# A minibinder on the helix and loop of TsaE

Our starting design was a 65-residue minibinder that laid its first and third helices against TsaE, a tRNA threonylcarbamoyladenosine biosynthesis protein from Betaproteobacteria.

The target sequence: MPDHSESAAQSLNPGQSLLLANEAATQALGAALAQAAGPGLVIYLEGDLGAGKTTLVRALLRALGHTGPVKSPTYALVEVYKLSSLYLYHFDFYRFESPEEFVDAGLDDYFRQGALCLVEWPDKAAGFVPPPDLVLAFRFRDDDGRDLLLQPHSPGGEQCVNALMSRLSSDAGPC

The starting binder: QNFDFDGIKSFFDFIDMIKRARSLLYLEGDKDAARYIHDELKKIVDNYPGAEKSLAYLEELINAQ

Predicted starting complex, target first:
């Protein structure tokens, strides 16, 4: 298999890693992210099935005041959440067979509206889905926990990571 | 056919031109226009990280005609 080209450029703000020891840690992260993220950001959620991507989305939405069900929109492709001060769009491309389905389904229009966009399985739409401001990559650990790598890809992503890490270190999350 | 490649300022503009080339190919049968768009986009694709596969997709469509 041909390897993807490697960027020679050093990241200006190298990725940071967090230990998510349990579901409560993921919930605290979601609450902190609710305060750190804002309209217009594109956040990729990477990781295998069951890694914690949708759990984080649910925690984030709860912190933003959403009380209804939250599940990944594997068949619907997008779920729209109208919250008090922003729109949040949750995408899941798991079932794509080819990346151009992104434009065939008209999903590009959602990214032009200034919403907070959370994207599961972005590689399935590679070439057509807009690049991220921030990548959150979940990996299973040998224990029940997760390693989360936070990789900013834009100044907005860097600001989001900085705000997120500040809140986590200062107990700024909800009780 | 007047195509404004200097007006491409974002990833979205790049993808819009991919879609336009596809429409010319499929709806008008204009393979030469689609190839022209492809070749011009190739000159700027490095400015739009993540767009490379859309260009490869367009090339596959053109070659399948």
């Amino acid at each position: 298999m041909p390897d993807h080209s490697e960027s020679a450029a050093q990241s200006l703000n190298p990725g940071q890693s967090l230990l998510l020891a349990n579901e409560a840690a993921t919930q605290a992260l979601g609450a902190a992210l609710a305060q750190a993220a804002g309209p217009g950001l594109v956040i990729y959620l990477e990781g295998d099935l069951g890694a914690g991507k949708t759990t984080l989305v649910r925690a984030l939405l709860r912190a933003l005041g959403h009380t209804g069900p939250v599940k990944s929109p594997t068949y619907a492709l997008v779920e729209v959440y109208k919250l008090s001060s922003l729109y949040l769009y949750h995408f899941d491309f798991y079932r794509f067979e080819s990346p151009e389905e992104f434009v065939d389904a008209g999903l590009d229009d959602y990214f032009r509206q200034g919403a907070l966009c959370l994207v599961e399985w972005p590689d399935k739409a590679a070439g057509f889905v807009p690049p991220p401001d921030l990548v959150l990559a979940f990996r299973f650990r040998d224990d029940d926990g997760r390693d989360l790598l936070l990789q900013p890809h834009s100044p907005g992503g860097e600001q989001c990571v900085n705000a997120l890490m500040s809140r986590l270190s200062s107990d700024a999350g909800p009780c | 056919q007047n195509f404004d490649f200097d007006g491409i300022k974002s990833f979205f503009d790049f993808i819009d031109m991919i879609k336009r080339a596809r429409s010319l190919l499929y709806l008008e049968g204009d393979k030469d226009a689609a190839r022209y768009i492809h070749d011009e986009l190739k000159k700027i694709v490095d400015n739009y990280p993540g767009a490379e596969k859309s260009l490869a997709y367009l090339e596959e469509l053109i070659n399948a005609q």

The binder's first helix set Phe11, Phe12 and Ile15 against target Phe111 and the loop from Phe128 to Pro131. Further along, Asp16, Lys19 and Arg22 paired with charges on the target's helical surface. The third helix reached target Glu100, Ala126 and Phe128. Residues numbered 99 and above always belong to the target here, and all lower numbers to the binder.

Nothing was measured in a laboratory: every structure and binding effect came from computation.

## The hydrophobic contacts

We began with F11V+P49A+K53E. Phe11 had rested along the target loop from Phe128 to Pro131, Pro49 had grazed Pro131, and Lys53 had leaned on Ala126. The model expected binding to fall sharply. No reliable pose emerged. Valine may have been too small to cover the loop, but three simultaneous replacements left the cause open.

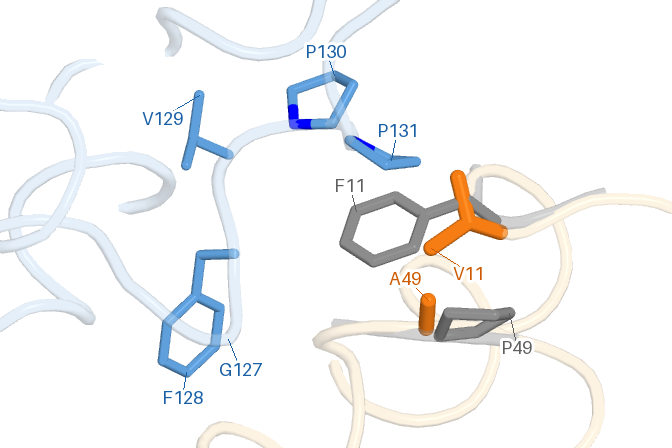
F11V and P49A overlaid on the earlier pose near target Gly127 to Pro131, with old side chains gray, new ones orange and target residues blue. Throughout, dashed lines are the polar contacts of just the one model drawn; only those that persist from model to model count as bonds in the text.

Round two tried D6E+F12L+Y57E. Asp6 had no lasting target contact, Phe12 lay against Phe111, Arg112 and Pro130, and Tyr57 against Glu100 and Phe128. This variant was predicted to bind better, and it became the current lead. Leu12 kept the same neighbors, while Glu6 stayed clear of the target. Glu57 gave up the tyrosine's packing and sat near the like-charged Glu100. Elsewhere, Arg22 settled against Glu100, and Ser54 hydrogen-bonded to the Gly127 backbone. Perhaps the binder had seated itself more snugly, though no single replacement could take the credit.

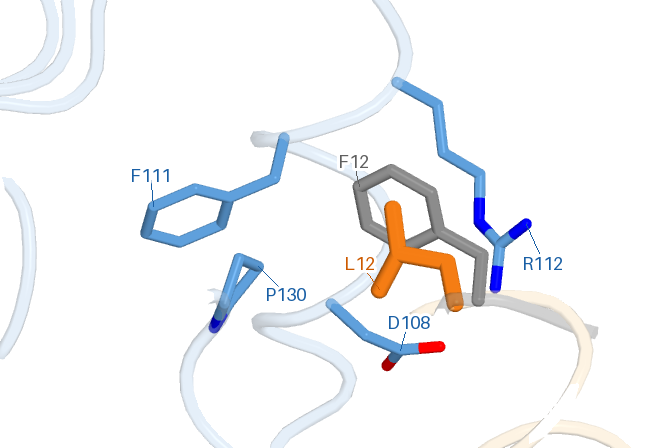
F12L beside target Phe111, Arg112 and Pro130.

Next came L12E alone, at the leucine touching Phe111, Arg112 and Pro130. The computed verdict was greatly reduced binding. The binder could no longer be placed with confidence. Arg112 might have offered glutamate a partner, but burying a charge against phenylalanine and proline probably cost more than that pairing could repay.

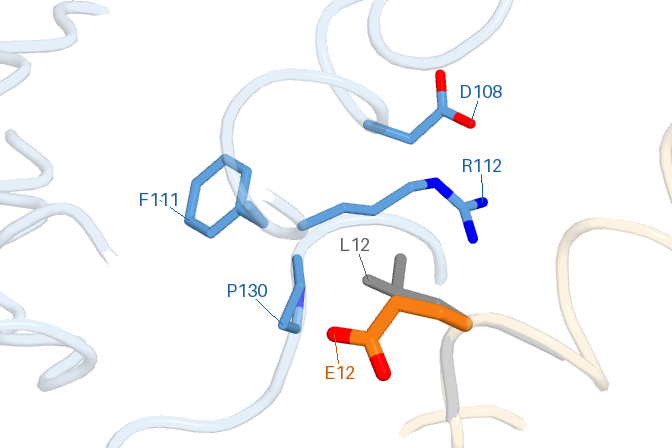
L12E overlaid on the earlier pose, near target Phe111, Arg112 and Pro130.

## The charged helix and the loop beside it

Round four made the replacement D16N. Asp16 had formed a salt bridge with Arg112 while sitting close to the like-charged Asp108. The model expected binding to drop steeply, and it found no dependable pose. Asparagine is nearly the same shape but neutral, which suggested that the attraction to Arg112 outweighed any repulsion from Asp108.

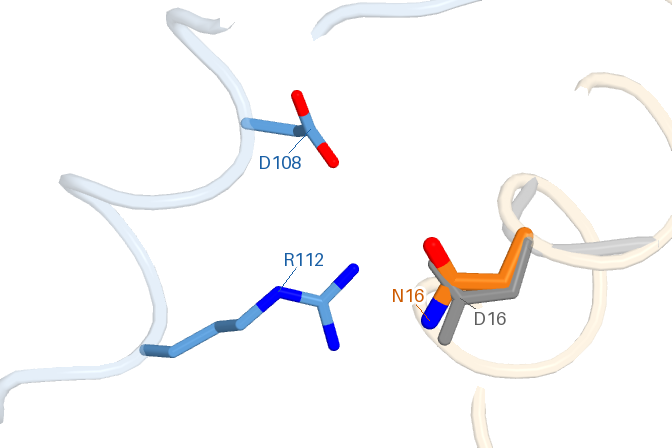
D16N overlaid on the earlier pose, near target Asp108 and Arg112.

We then came to F11Y+R22Y+K53A. Phe11 covered the target loop, Arg22 touched Glu100 and formed a salt bridge with Asp104, and Lys53 met Ala126. The interface was predicted to be far weaker, and no pose was trustworthy. Tyrosine could not replace the charge of Arg22, but the added hydroxyl at 11 or the shortened side chain at 53 might also have mattered.

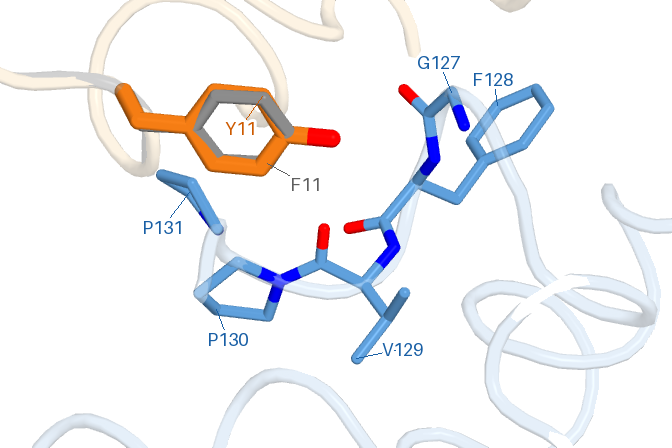
F11Y overlaid on the earlier pose, along target Gly127 to Pro131.

Round six tested K53L by itself, at the lysine resting on Ala126. The predicted verdict was a large loss of binding, with no convincing pose. Leucine would seem a reasonable neighbor for alanine, so the contacts did not explain this result.

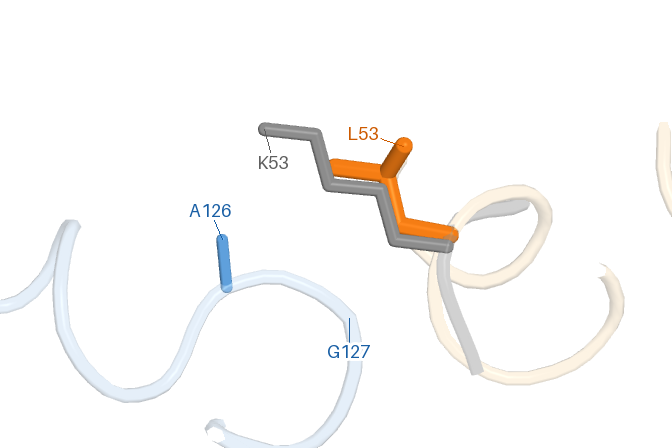
K53L overlaid on the earlier pose, near target Ala126 and Gly127.

Then came L12A+S54A+E57Y. Leu12 sat against Phe111, Arg112 and Pro130, Ser54 touched Phe128 and bonded to the Gly127 backbone, and Glu57 lay near Glu100. The model expected binding to fall a long way. Ala12 only brushed Arg112, and Ala54 kept Phe128 but lost the hydrogen bond. Tyr57 regained Glu100 and Phe128, Asp13 paired with Arg112, and Lys53 reached Gly127, while Arg22 slipped off Glu100. The gains apparently could not make up for what the two alanines had given away.

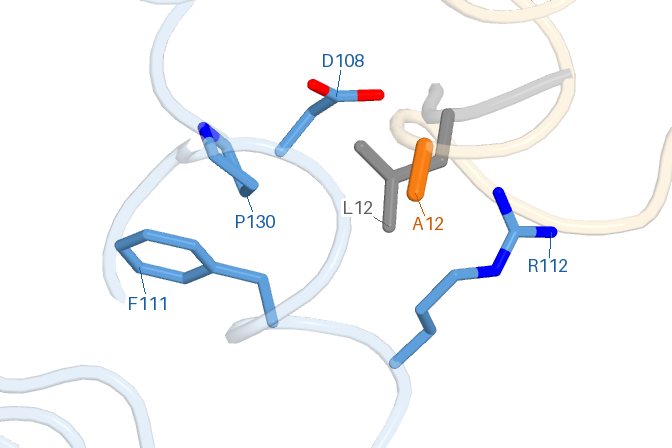
L12A beside target Phe111, Arg112 and Pro130.

Round eight combined D16E+K19S+E57Y. Asp16 paired with Arg112, and Glu57 neighbored Glu100. Lys19 touched Val103 and formed a salt bridge with Asp108, close to the like-charged Arg112. This variant was predicted to bind much worse and had no reliable pose. Glutamate kept the charge at 16 but lengthened its reach, and serine removed the partner for Asp108. Either could have upset these interlocking charges.

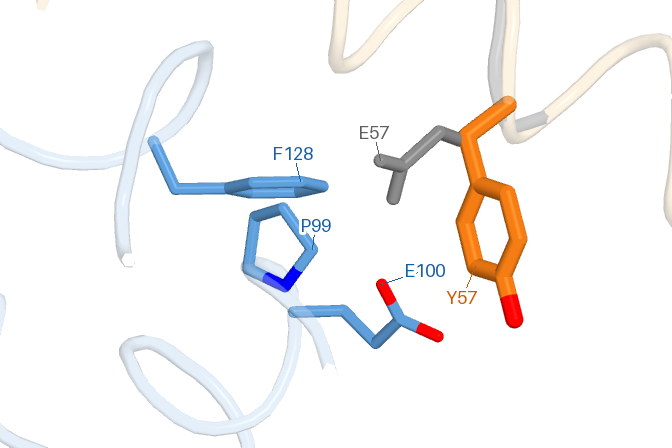
E57Y overlaid on the earlier pose, near target Pro99, Glu100 and Phe128.

## Around the target's Phe128

Round nine brought I15V+R22Y+G50P. Ile15 pressed on Phe128, Arg22 engaged Glu100 and Asp104, and Gly50, whose backbone had originally hydrogen-bonded to Gly127, now only skimmed it. The computed verdict was sharply reduced binding, and the binder found no settled position. Trimming a hydrophobic contact, removing a salt bridge and stiffening a loop were all plausible causes.

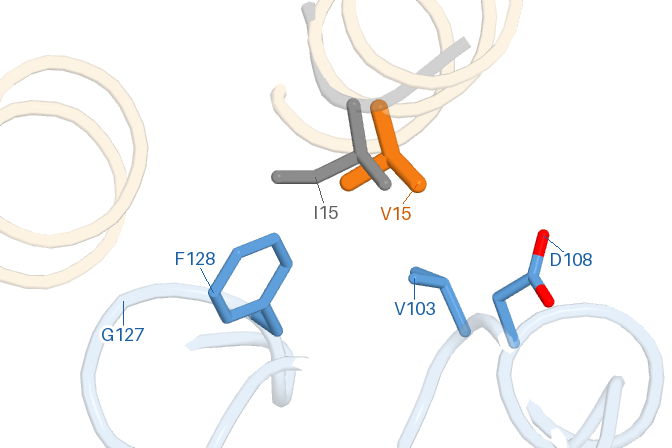
I15V overlaid on the earlier pose, near target Val103, Asp108 and Phe128.

Next was F11Y+I18T+K53P. Phe11 lay along the loop, Ile18 made a glancing contact with Phe128, and Lys53 touched Ala126. The model expected a severe fall in binding and offered no credible pose. Proline may have disturbed the third helix, and threonine may have weakened the binder's own packing. Tyrosine at 11 had again come with other replacements, so its own effect stayed unknown.

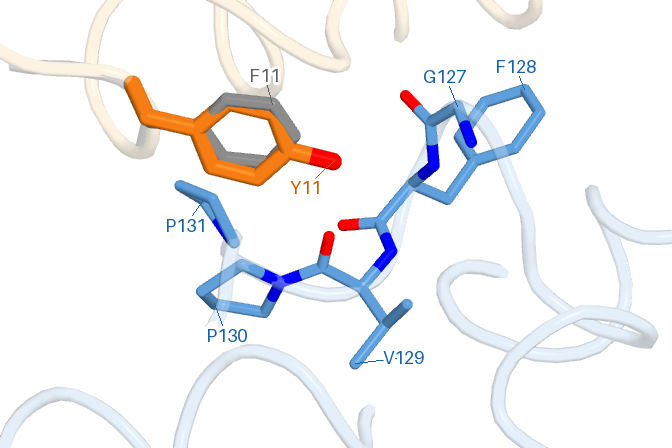
F11Y overlaid on the earlier pose, near target Phe128, Val129, Pro130 and Pro131.

Round eleven changed only that position, with F11W. The phenylalanine had touched Phe128, Val129, Pro130 and Pro131. The interface was predicted to bind better, making this the current lead. Trp11 kept all those neighbors, extended to Gly127 and hydrogen-bonded to the Phe128 backbone. Tryptophan offers a broader ring and an NH donor, which probably suited a loop presenting both nonpolar surface and backbone carbonyls.

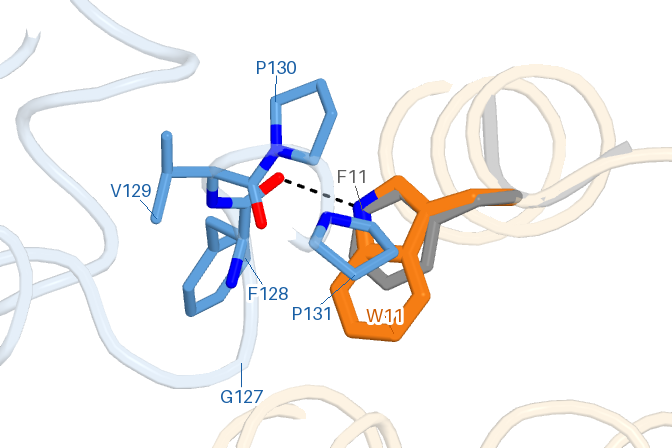
F11W along target Gly127 to Pro131.

On that background we tried I18L+K19D+E57R. Ile18 grazed Phe128, Lys19 lay against Val103 and paired with Asp108, and Glu57 now touched Pro99 beside Glu100. The predicted verdict was much poorer binding, without a dependable pose. Arginine might have complemented Glu100, but aspartate at 19 would have turned the attraction to Asp108 into repulsion. That was the likeliest cause, though it was not tested alone.

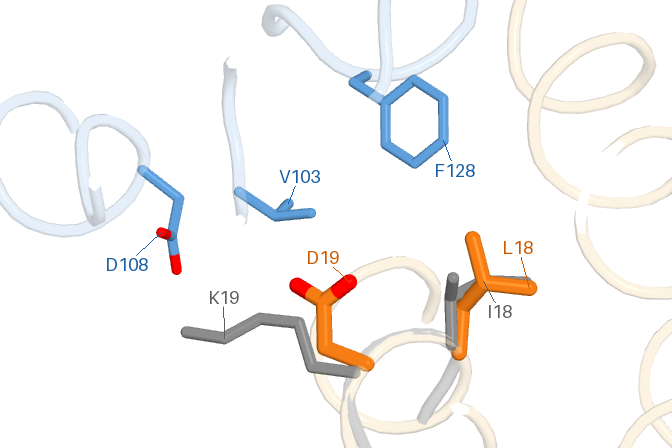
K19D and I18L overlaid on the earlier pose, near target Val103, Asp108 and Phe128.

Round thirteen tried I8V+K53L+E57Y. Ile8 had no persistent target contact, Lys53 touched Pro99 and Ala126, and Glu57 touched Pro99 near Glu100. The model expected binding to rise, and this became the current lead. Leu53 lay against Ala126 and Gly127, and Tyr57 against Glu100 and Phe128. Val8 stayed out of the interface, and Arg22 lost its packing on Glu100.

Exchanging a like-charge encounter for aromatic packing plausibly helped, although the replacements were not separated. Recall that K53L alone had been predicted to do great harm. Its effect seemed to depend on its company, which now included Val8, Trp11 and Tyr57.

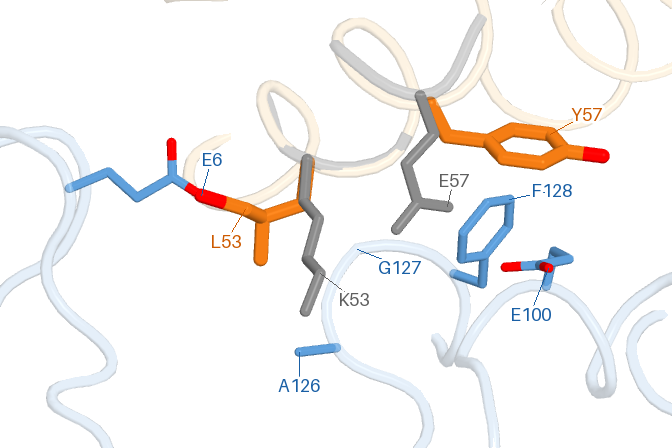
K53L and E57Y near target Glu100, Ala126, Gly127 and Phe128, with the old binder overlaid on the new pose.

## Across the two binder helices

We moved on to W11K+D16L+R22W. Trp11 covered Gly127 to Pro131, by now with hydrogen bonds to the backbones of Phe128 and Val129. Asp16 paired with Arg112, and Arg22 with Asp104. This variant was predicted to bind far worse and could not be reliably placed. Losing the aromatic ring along with those salt bridges presumably left too little to hold it.

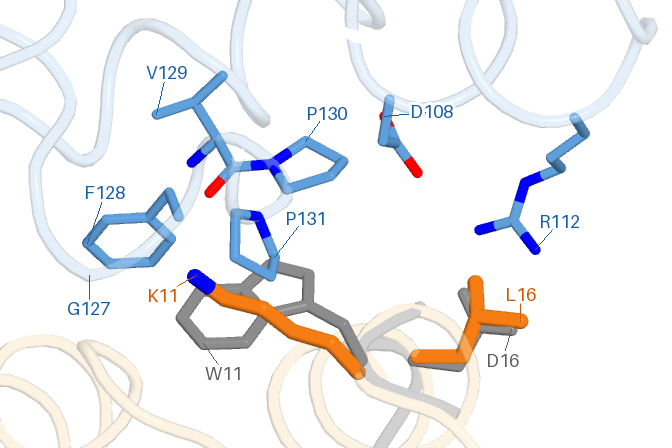
W11K and D16L overlaid on the earlier pose, near target Asp108, Arg112 and the loop from Gly127 to Pro131.

Round fifteen tested D16P alone, at the aspartate lying near Asp108 and paired with Arg112. The computed verdict was a steep decline in binding. Pro16 still touched Arg112, and Lys19 gained packing against Asp108, but the salt bridge from position 16 was gone. As with asparagine, the missing charge was a likely cause, and proline may also have strained the helix.

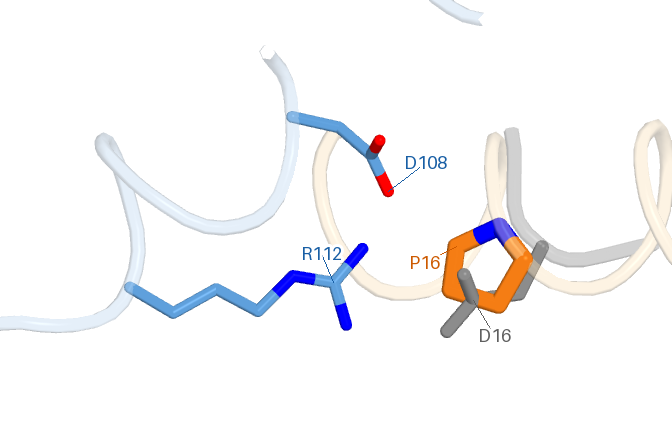
D16P beside target Asp108 and Arg112.

Then came L12Q+S54P+Y57L. Leu12 touched Phe111, Arg112 and Pro130, Ser54 bonded to Gly127 and touched Phe128, and Tyr57 met Glu100 and Phe128. The model expected binding to fall heavily. Gln12 traded its packing for a hydrogen bond to Arg112. Pro54 touched Gly127 and Phe128 without the serine's bond, while Leu57 kept the tyrosine's neighbors. Arg22 returned to Glu100, Leu53 left Gly127, and Lys19 moved away from Arg112. The losses at 12 and 54 echoed round seven and probably mattered most.

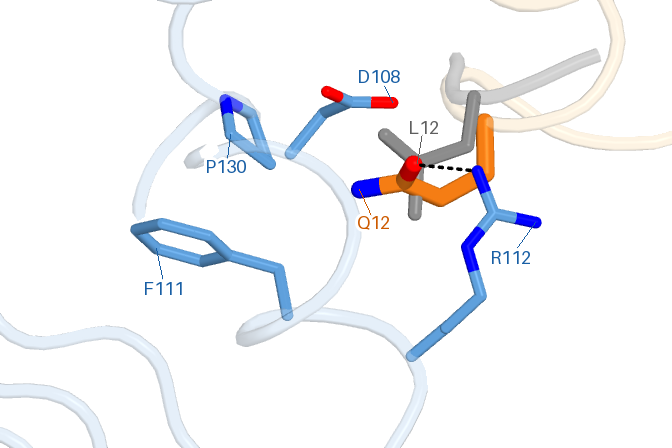
L12Q beside target Phe111, Arg112 and Pro130.

## What this surface wants from a binder

The best design overall came from round thirteen. It carried D6E+I8V+F11W+F12L+K53L, with Tyr57 restored, and was predicted to bind far better than the start, through a confidently modelled interface.

The final binder: QNFDFEGVKSWLDFIDMIKRARSLLYLEGDKDAARYIHDELKKIVDNYPGAELSLAYLEELINAQ

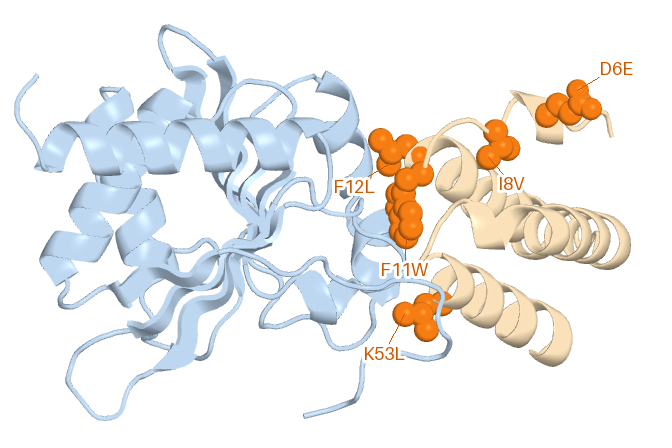
The whole final complex, with the target pale blue, the binder pale orange and side chains that differ from the start shown as orange spheres.

The predictions favored a hydrophobic center on the binder's first helix. That meant tryptophan at 11 to cover the target loop and bond to its backbone, leucine at 12 against Phe111 and Pro130, and Ile15 retained against Phe128. Beside it, they favored complementary charges: Asp16 for Arg112, Lys19 for Asp108 and Arg22 for Asp104. Of those charges, only Asp16 was tested alone.

On the third helix, the favored combination was Leu53 against Ala126 and Gly127, Ser54 bonding to the Gly127 backbone, and Tyr57 against Glu100 and Phe128, with the leucine's value depending on context. The predictions argued against acid at 12 and against neutralizing 16. More tentatively, they disfavored small or polar side chains at 12, losing the positive charge at 19 or 22, and putting proline into either contacting helix.